The most distinctive feature of this site is a glutamate on a helix of the target, the Flp pilus assembly protein TadD from Granulicella aggregans. The starting nanobody meets it with several residues of a single loop, and hydrophobic and polar helix surfaces lie on either side.

Target sequence: MAEGNASRAAELFEQVLAARPGDVEAAHGLIRALVDSGRVDEALARTQQLIEREPDDVLAVTRLSMIYQQKGMITEAEAAAARAKILGWKMELRGGPVAKTDL

Starting nanobody sequence: QVQLQESGGGLVQAGGSLRLSCAASGRTDSTFAMGWFRQAPGKEREFVATVRWFSGSTVYADFVKGRFTLSRDNAKNMVYLQMNSLKPEDTAVYYCGADIIGRGGYRPEGYDYWGQGTQVTVSS

Backbone model:
Amino acid sequence: MAEGNASRAAELFEQVLAARPGDVEAAHGLIRALVDSGRVDEALARTQQLIEREPDDVLAVTRLSMIYQQKGMITEAEAAAARAKILGWKMELRGGPVAKTDL
Amino acid sequence: QVQLQESGGGLVQAGGSLRLSCAASGRTDSTFAMGWFRQAPGKEREFVATVRWFSGSTVYADFVKGRFTLSRDNAKNMVYLQMNSLKPEDTAVYYCGADIIGRGGYRPEGYDYWGQGTQVTVSS
Repeated sequence: MAEGNASRAAELFEQVLAARPGDVEAAHGLIRALVDSGRVDEALARTQQLIEREPDDVLAVTRLSMIYQQKGMITEAEAAAARAKILGWKMELRGGPVAKTDL
Repeated sequence: QVQLQESGGGLVQAGGSLRLSCAASGRTDSTFAMGWFRQAPGKEREFVATVRWFSGSTVYADFVKGRFTLSRDNAKNMVYLQMNSLKPEDTAVYYCGADIIGRGGYRPEGYDYWGQGTQVTVSS
């Protein structure tokens, strides 16, 4: 059941993204569906593509850390988690995302 | 972990050309971007060029002004910097860096792994 629902969800989010390539919510939905269906390498690629466009998206960087952890890439996962923490602090201090500099 | 090795540096007269190479090995599936930076004596490491792995888009520092071209060979995990119309001001150690978490940007702090550097010397 969960794999079938996740595979159908991934297909639907792909269709949304085909029509609206910059739809961040659909990109997150697709990534979640890919993870839930065990398609980890595809989830990694889609997460990286989202971050390339939205480098300050805290949820996307958090997902990247989780995906790196799942693949045994611990150093990379820790670096991504540290970045996500910094991004979360910046959002709380400013009431929203402001992409000024990397730390 | 990603390991990076630069090559192709050397001595060239002003107006000449060099091609730098950066070989990537290890967990290269983590790479968001690979970039070139340079460091002259007494200066901080400065951005030269970067390629984003997924879009393929390239960004160059303003001082490049079309003189350098960045390219990649995905099959070999190689990135190249073709440097034309070289000037004495281009003299520096050139470093290849890899961004594995997608910070992006033009700062050395956005890159997680570095090569050991290759010297470029442009004589007048």

Residues are numbered sequentially along each chain as shown, not by an antibody scheme. Everything below is computed: a structure prediction model supplied both the poses and the verdicts, and no candidate was tested in the laboratory.

The glutamate is target E52. In the starting pose, the binder's CDR2 surrounded it: R52 and S55 reached it with their side chains, while F54 and S55 bonded to it through their backbones. CDR1 ran along target Q48, I51, L64, Y68, K71 and M73. CDR3 covered target Y68, E76, A79, A80 and R83. This starting design was the first template, and each candidate below was compared with the template of the moment.

## Candidate 1: F54I

The mutation F54I, in CDR2, is predicted to strongly destabilize the complex, so the template stayed unchanged. Binder F54 had packed on target Q48 and Q49, and its backbone made an H-bond to target E52. With I54 the model did not settle on a trustworthy pose, so no new contacts can be read. A likely reason is that isoleucine, though hydrophobic, lacks the broad aromatic ring that had covered the two glutamines.

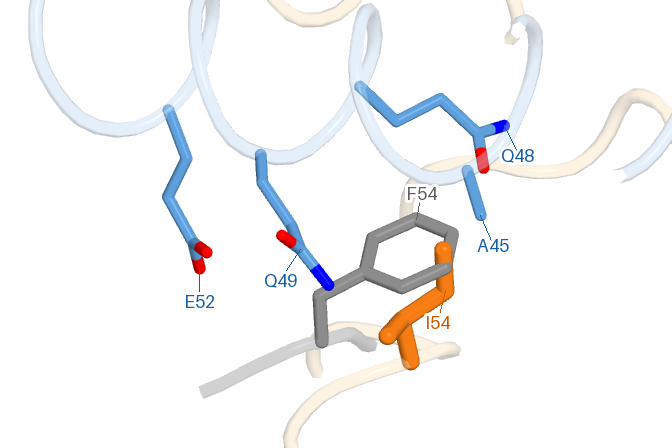
Close-up of F54I, with the old side chain in gray, the new one in orange and target residues A45, Q48, Q49 and E52 in blue. Only one of the repeated predictions is pictured each time, with dashes for its possible hydrogen bonds; the text follows the consensus of the predictions, so the two can differ.

## Candidate 2: D29F

Predicted affinity decreased sharply with D29F, in CDR1, and the template was kept. Binder D29 had formed a salt bridge with target K71, alongside a backbone H-bond to target Q48. The binding pose of F29 was not predicted with confidence. The probable cost is the charge pairing, since phenylalanine carries no negative charge to offer a lysine.

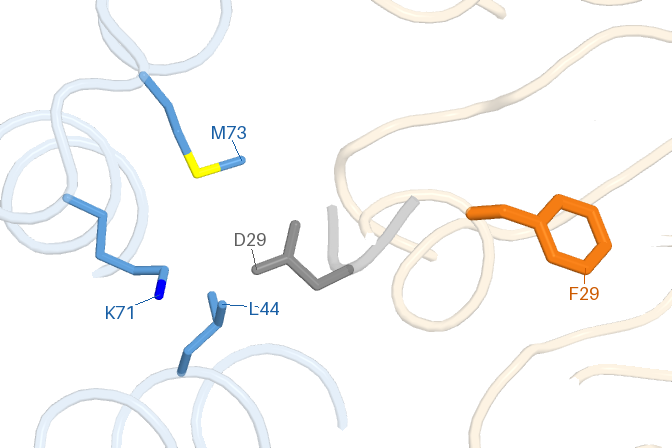
Close-up of D29F, with the variant laid onto the earlier design's pose and target residues L44, K71 and M73 drawn.

## Candidate 3: R52N

R52N, in CDR2, is predicted to destabilize the complex by a wide margin; the template did not change. The side chain of binder R52 had made an H-bond to the backbone of target E52 and had also packed against that residue. N52 gave no reliable pose. Asparagine is polar but shorter and uncharged, so the loss of a positive charge beside an acidic residue may explain the result.

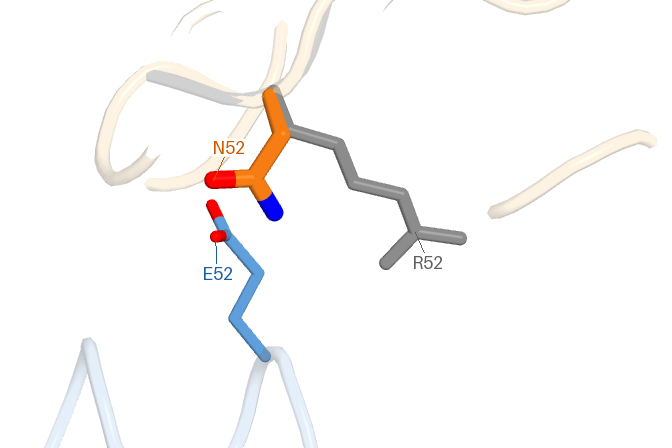
Close-up of R52N, with the variant laid onto the earlier design's pose and target residue E52 drawn.

## Candidate 4: W53T

W53T, also in CDR2, left predicted affinity essentially unchanged, and the template was retained. Binder W53 had made only slight contact with target E52, and T53 did the same. Elsewhere, binder Y113 gained an H-bond to target E76, while binder D29 came near target D41, which has the same charge. The large aromatic side chain was probably contributing little here, as its replacement by a small polar one cost nothing.

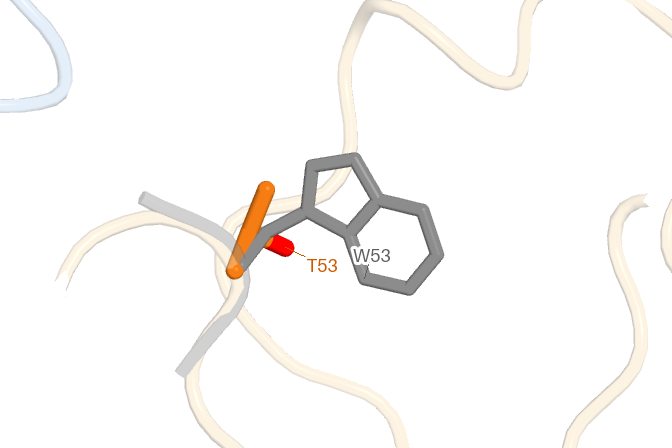
Close-up of W53T, where no target residue is close enough to be drawn.

## Candidate 5: I101G

With I101G, in CDR3, the complex is predicted to be strongly destabilized, and the template stood. Binder I101 had packed on target A79, A80 and R83. G101 produced no dependable pose. Glycine has no side chain with which to cover the two alanines, so the loss of hydrophobic packing is the likely cause.

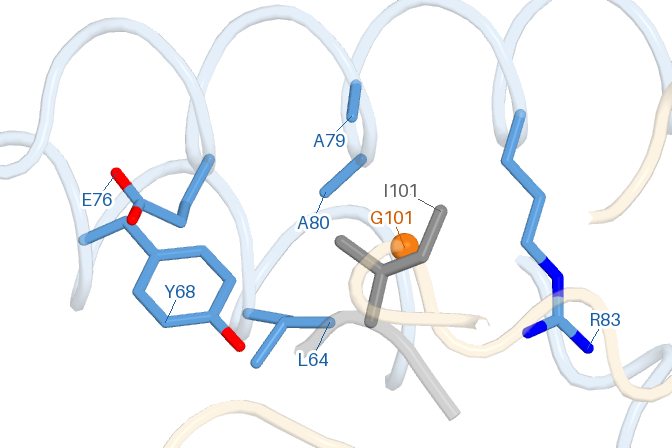
Close-up of I101G, with target residues L64, Y68, E76, A79, A80 and R83 drawn.

## Candidate 6: F32L

F32L, in CDR1, is predicted to stabilize the complex and became part of the new template. Binder F32 had packed on target Q48, I51 and L64; L32 kept Q48 and I51 but gave up L64. In CDR2, the backbone of binder W53 gained an H-bond to target E52, and binder F54 now also packed on target A45. Perhaps the smaller leucine, still hydrophobic, suited this spot better and let CDR2 settle more closely.

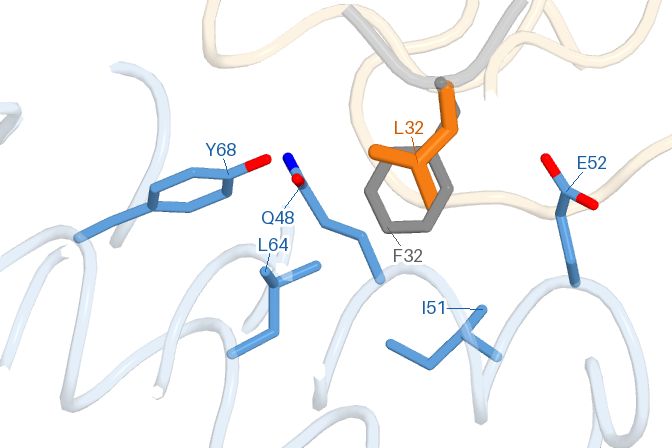
Close-up of F32L, with target residues Q48, I51, E52, L64 and Y68 drawn.

## Candidate 7: D29F

Tried again on the template carrying L32, D29F is once more predicted to destabilize the complex strongly, so it was not carried forward. This time the contacts could be read. F29 packed on target L44, K71 and M73 and kept the backbone H-bond to target Q48, but the salt bridge to K71 was gone. Binder R27 also moved out of its close approach to K71, a residue of like charge. The added hydrophobic packing apparently did not repay the lost charge pairing.

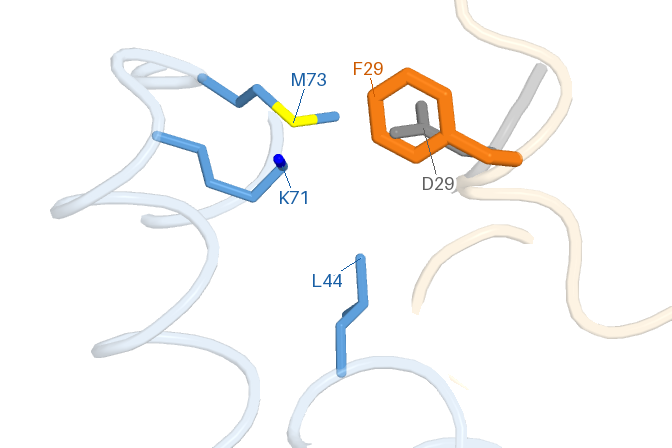
Close-up of D29F on the template with L32, with target residues L44, K71 and M73 drawn.

## Candidate 8: R52N

Predicted affinity again fell steeply with R52N, and the template was unchanged. As before, the side chain of binder R52 had held the backbone of target E52 through an H-bond while packing on the same residue. N52 again left the model without a confident pose. The same inference holds: an uncharged, shorter side chain is a poor substitute for arginine next to a glutamate.

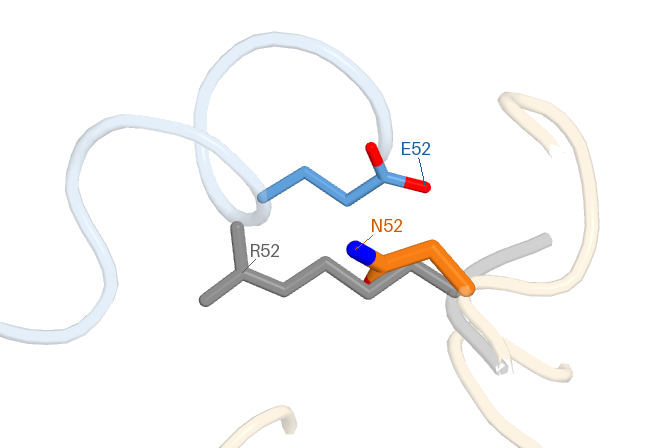
Close-up of R52N on the template with L32, with the variant laid onto the earlier design's pose and target residue E52 drawn.

## Candidate 9: F54D

F54D is predicted to be strongly destabilizing, and the template remained as it was. In this template, binder F54 packed on target A45, Q48, Q49 and E52 and made its backbone H-bond to E52. D54 yielded no pose worth interpreting. Aspartate removes the aromatic surface and also places a negative charge near target E52, which would be expected to repel it.

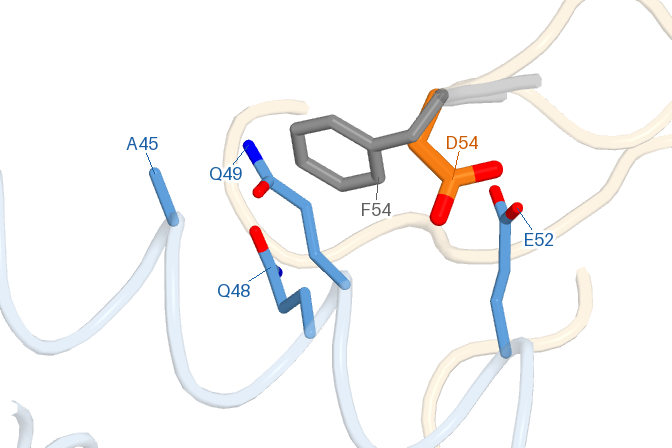
Close-up of F54D, with the variant laid onto the earlier design's pose and target residues A45, Q48, Q49 and E52 drawn.

## Candidate 10: G110D

The mutation G110D, in CDR3, is predicted to stabilize the complex, and it joined L32 in the template. Neither G110 nor D110 made a lasting contact with the target. The mutation adds a negative charge and a side chain where there had been none, but the contacts do not show why that helped.

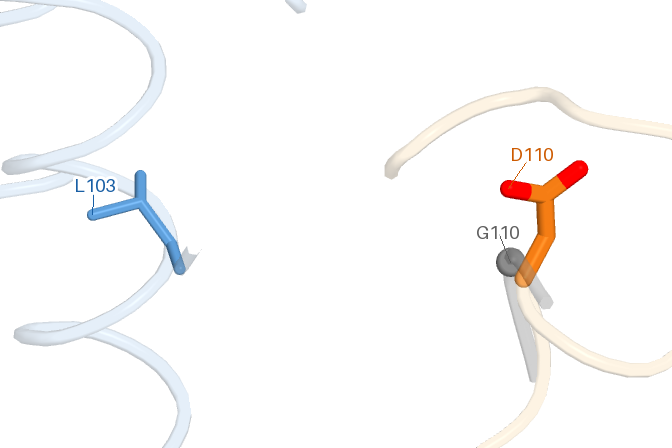
Close-up of G110D, with target residue L103 drawn.

## Candidate 11: W53T

On the template with L32 and D110, W53T is predicted to increase affinity, and it was carried forward. Binder W53 had made a backbone H-bond to target E52, and T53 preserved it. Because that bond does not depend on the side chain, the tryptophan was probably dispensable. The contacts do not explain why threonine was an actual gain here after making no difference earlier.

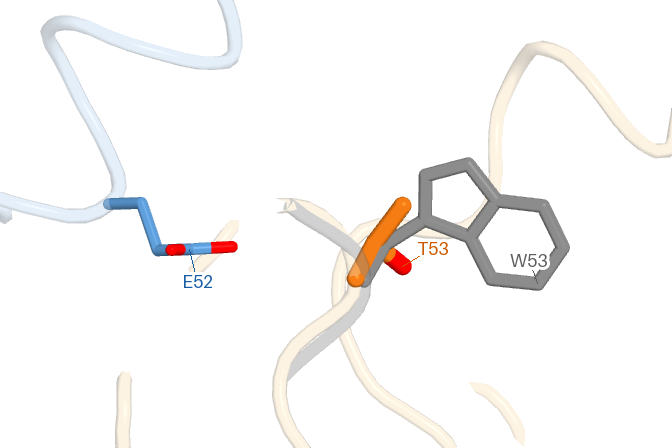
Close-up of W53T on the template with L32 and D110, with target residue E52 drawn.

## Candidate 12: S30H

S30H, in CDR1, is predicted to destabilize the complex strongly, leaving the template with L32, T53 and D110. Binder S30 had packed on target Y68 and bonded to it through its backbone. H30 kept both interactions and added packing on target L44 and M73. More contact did not mean a better prediction; the bulk of histidine may be hard to accommodate where a small serine had sat.

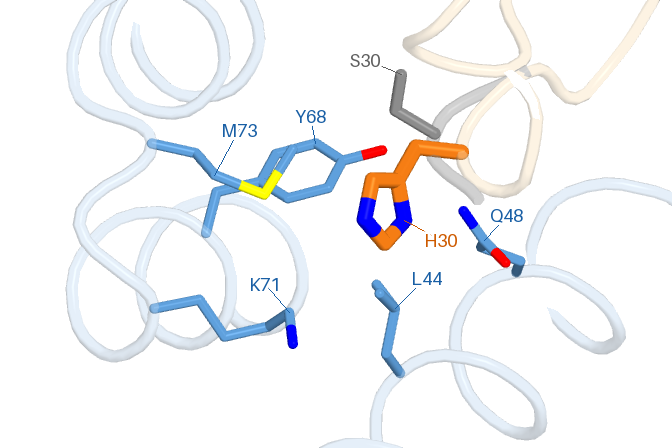
Close-up of S30H, with target residues L44, Q48, Y68, K71 and M73 drawn.

## Candidate 13: L32F

L32F, which restored the starting residue, is predicted to destabilize the complex, and leucine stayed in the template. Binder L32 had packed on target Q48 and I51; F32 kept those contacts and regained L64. The extra contact evidently did not compensate, consistent with the larger aromatic side chain fitting less well here than leucine.

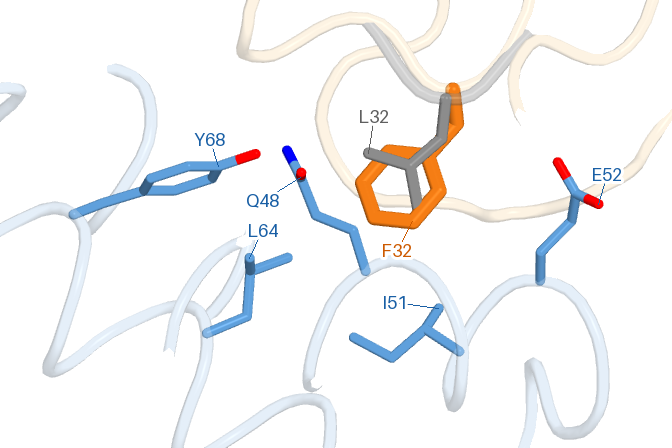
Close-up of L32F, with target residues Q48, I51, E52, L64 and Y68 drawn.

## Candidate 14: R52Y

R52Y brought a large drop in predicted affinity, and the template was kept. Binder R52 was still bonding through its side chain to the backbone of target E52 and packing on it. Y52 had no confidently predicted pose. Tyrosine is large and can form H-bonds, but it lacks arginine's positive charge, which is probably what the acidic neighbor favors.

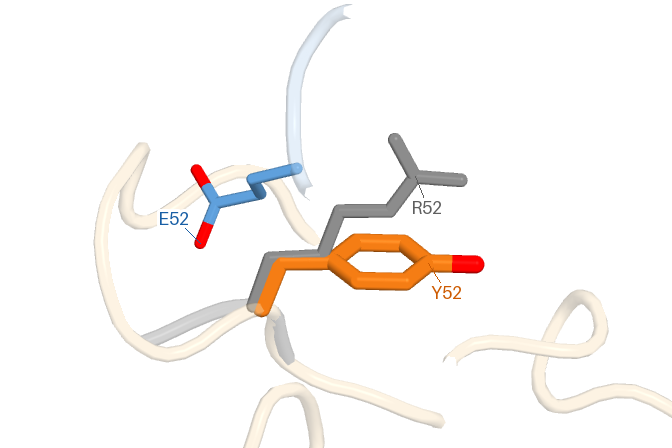
Close-up of R52Y, with the variant laid onto the earlier design's pose and target residue E52 drawn.

## Candidate 15: I100W

I100W, in CDR3, is predicted to weaken the complex severely, so the template did not move. Binder I100 had packed on target E76 and made a backbone H-bond to target Y68. For W100 the model offered no firm pose. Tryptophan is much larger than isoleucine, and that added size may not fit at this position.

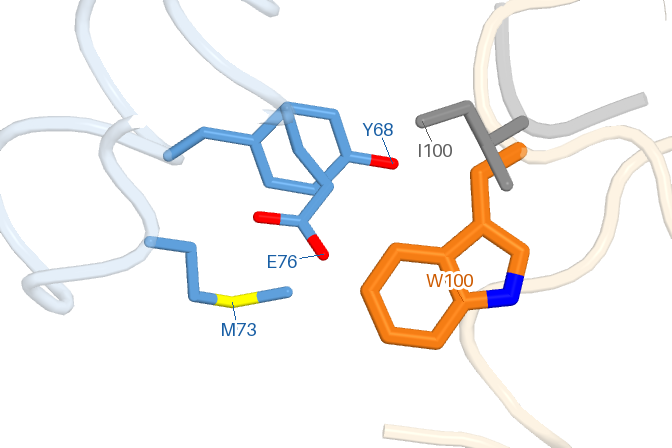
Close-up of I100W, with target residues Y68, M73 and E76 drawn.

## Candidate 16: R27M

R27M, at the start of CDR1, is predicted to be strongly destabilizing and was not adopted. Binder R27 had packed on target M73, and M27 did so too. The mutation removes a positive charge, but the contacts show no partner for that charge on the target, so they leave the size of the loss unexplained.

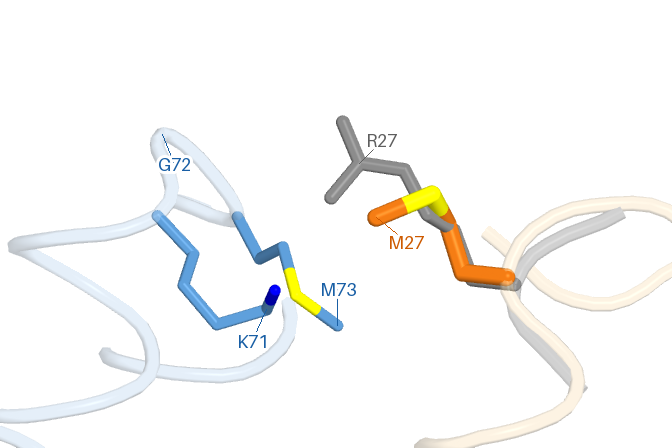
Close-up of R27M, with target residues K71, G72 and M73 drawn.

## Candidate 17: S55D

S55D, in CDR2, is predicted to cause a large loss of affinity, and the template was left intact. Binder S55 had bonded to target E52 through both its backbone and its side chain. D55 gave no confident pose. Aspartate puts a negative charge directly beside the glutamate, so repulsion between like charges is the likely reason.

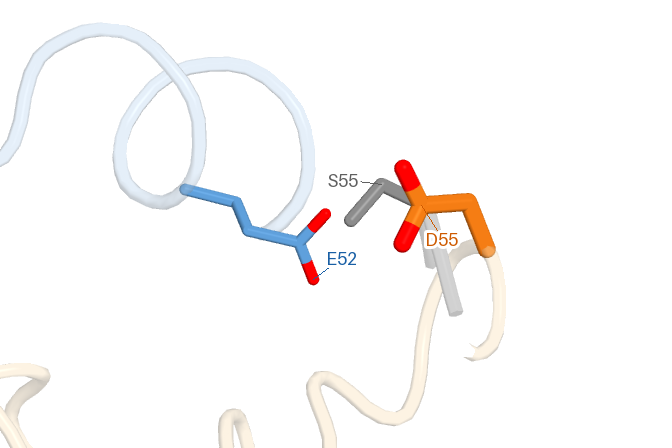
Close-up of S55D, with the variant laid onto the earlier design's pose and target residue E52 drawn.

## The overall best

The best design was therefore the template carrying F32L + W53T + G110D. It has a confident predicted interface, and its predicted affinity is far higher than that of the starting design.

Final nanobody sequence: QVQLQESGGGLVQAGGSLRLSCAASGRTDSTLAMGWFRQAPGKEREFVATVRTFSGSTVYADFVKGRFTLSRDNAKNMVYLQMNSLKPEDTAVYYCGADIIGRGGYRPEDYDYWGQGTQVTVSS

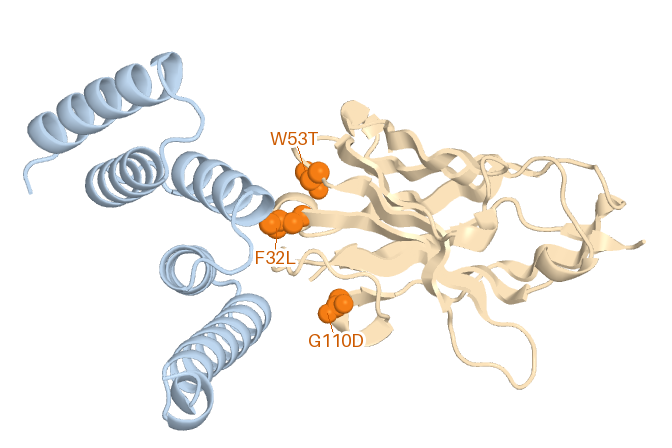
The whole final complex, with the target in pale blue, the binder in pale orange and the side chains that differ from the start shown as orange spheres.

## What this target wants from a binder

The predictions favor a CDR2 built around target E52. Position 52 needs a positively charged side chain: arginine was preferred to both asparagine and tyrosine. Position 54 needs an aromatic one, since neither isoleucine nor aspartate could replace phenylalanine. Position 55 suits a small, uncharged polar residue such as serine. Position 53 has no need of a large aromatic; threonine was neutral in one template and favorable in another.

In CDR1, leucine was preferred to phenylalanine at position 32, whichever way the exchange was made. Position 29 favors aspartate over phenylalanine, probably for its charge near target K71, although the final pose no longer shows that salt bridge. Position 30 favors a small residue, and position 27 favors arginine over methionine for reasons the contacts do not reveal.

In CDR3, position 101 needs a hydrophobic side chain against target A79 and A80, and position 100 favors isoleucine over the bulkier tryptophan. Aspartate at position 110 was favorable without a visible contact to account for it. Binder Q1 and R103 also touch the target, but neither was varied.

What to avoid, on these predictions, is added negative charge beside target E52, loss of the arginine there, and extra bulk at positions 30 and 100. Nor should added contacts be taken as a gain in themselves: F29, H30 and F32 all picked up packing and were still predicted to be worse.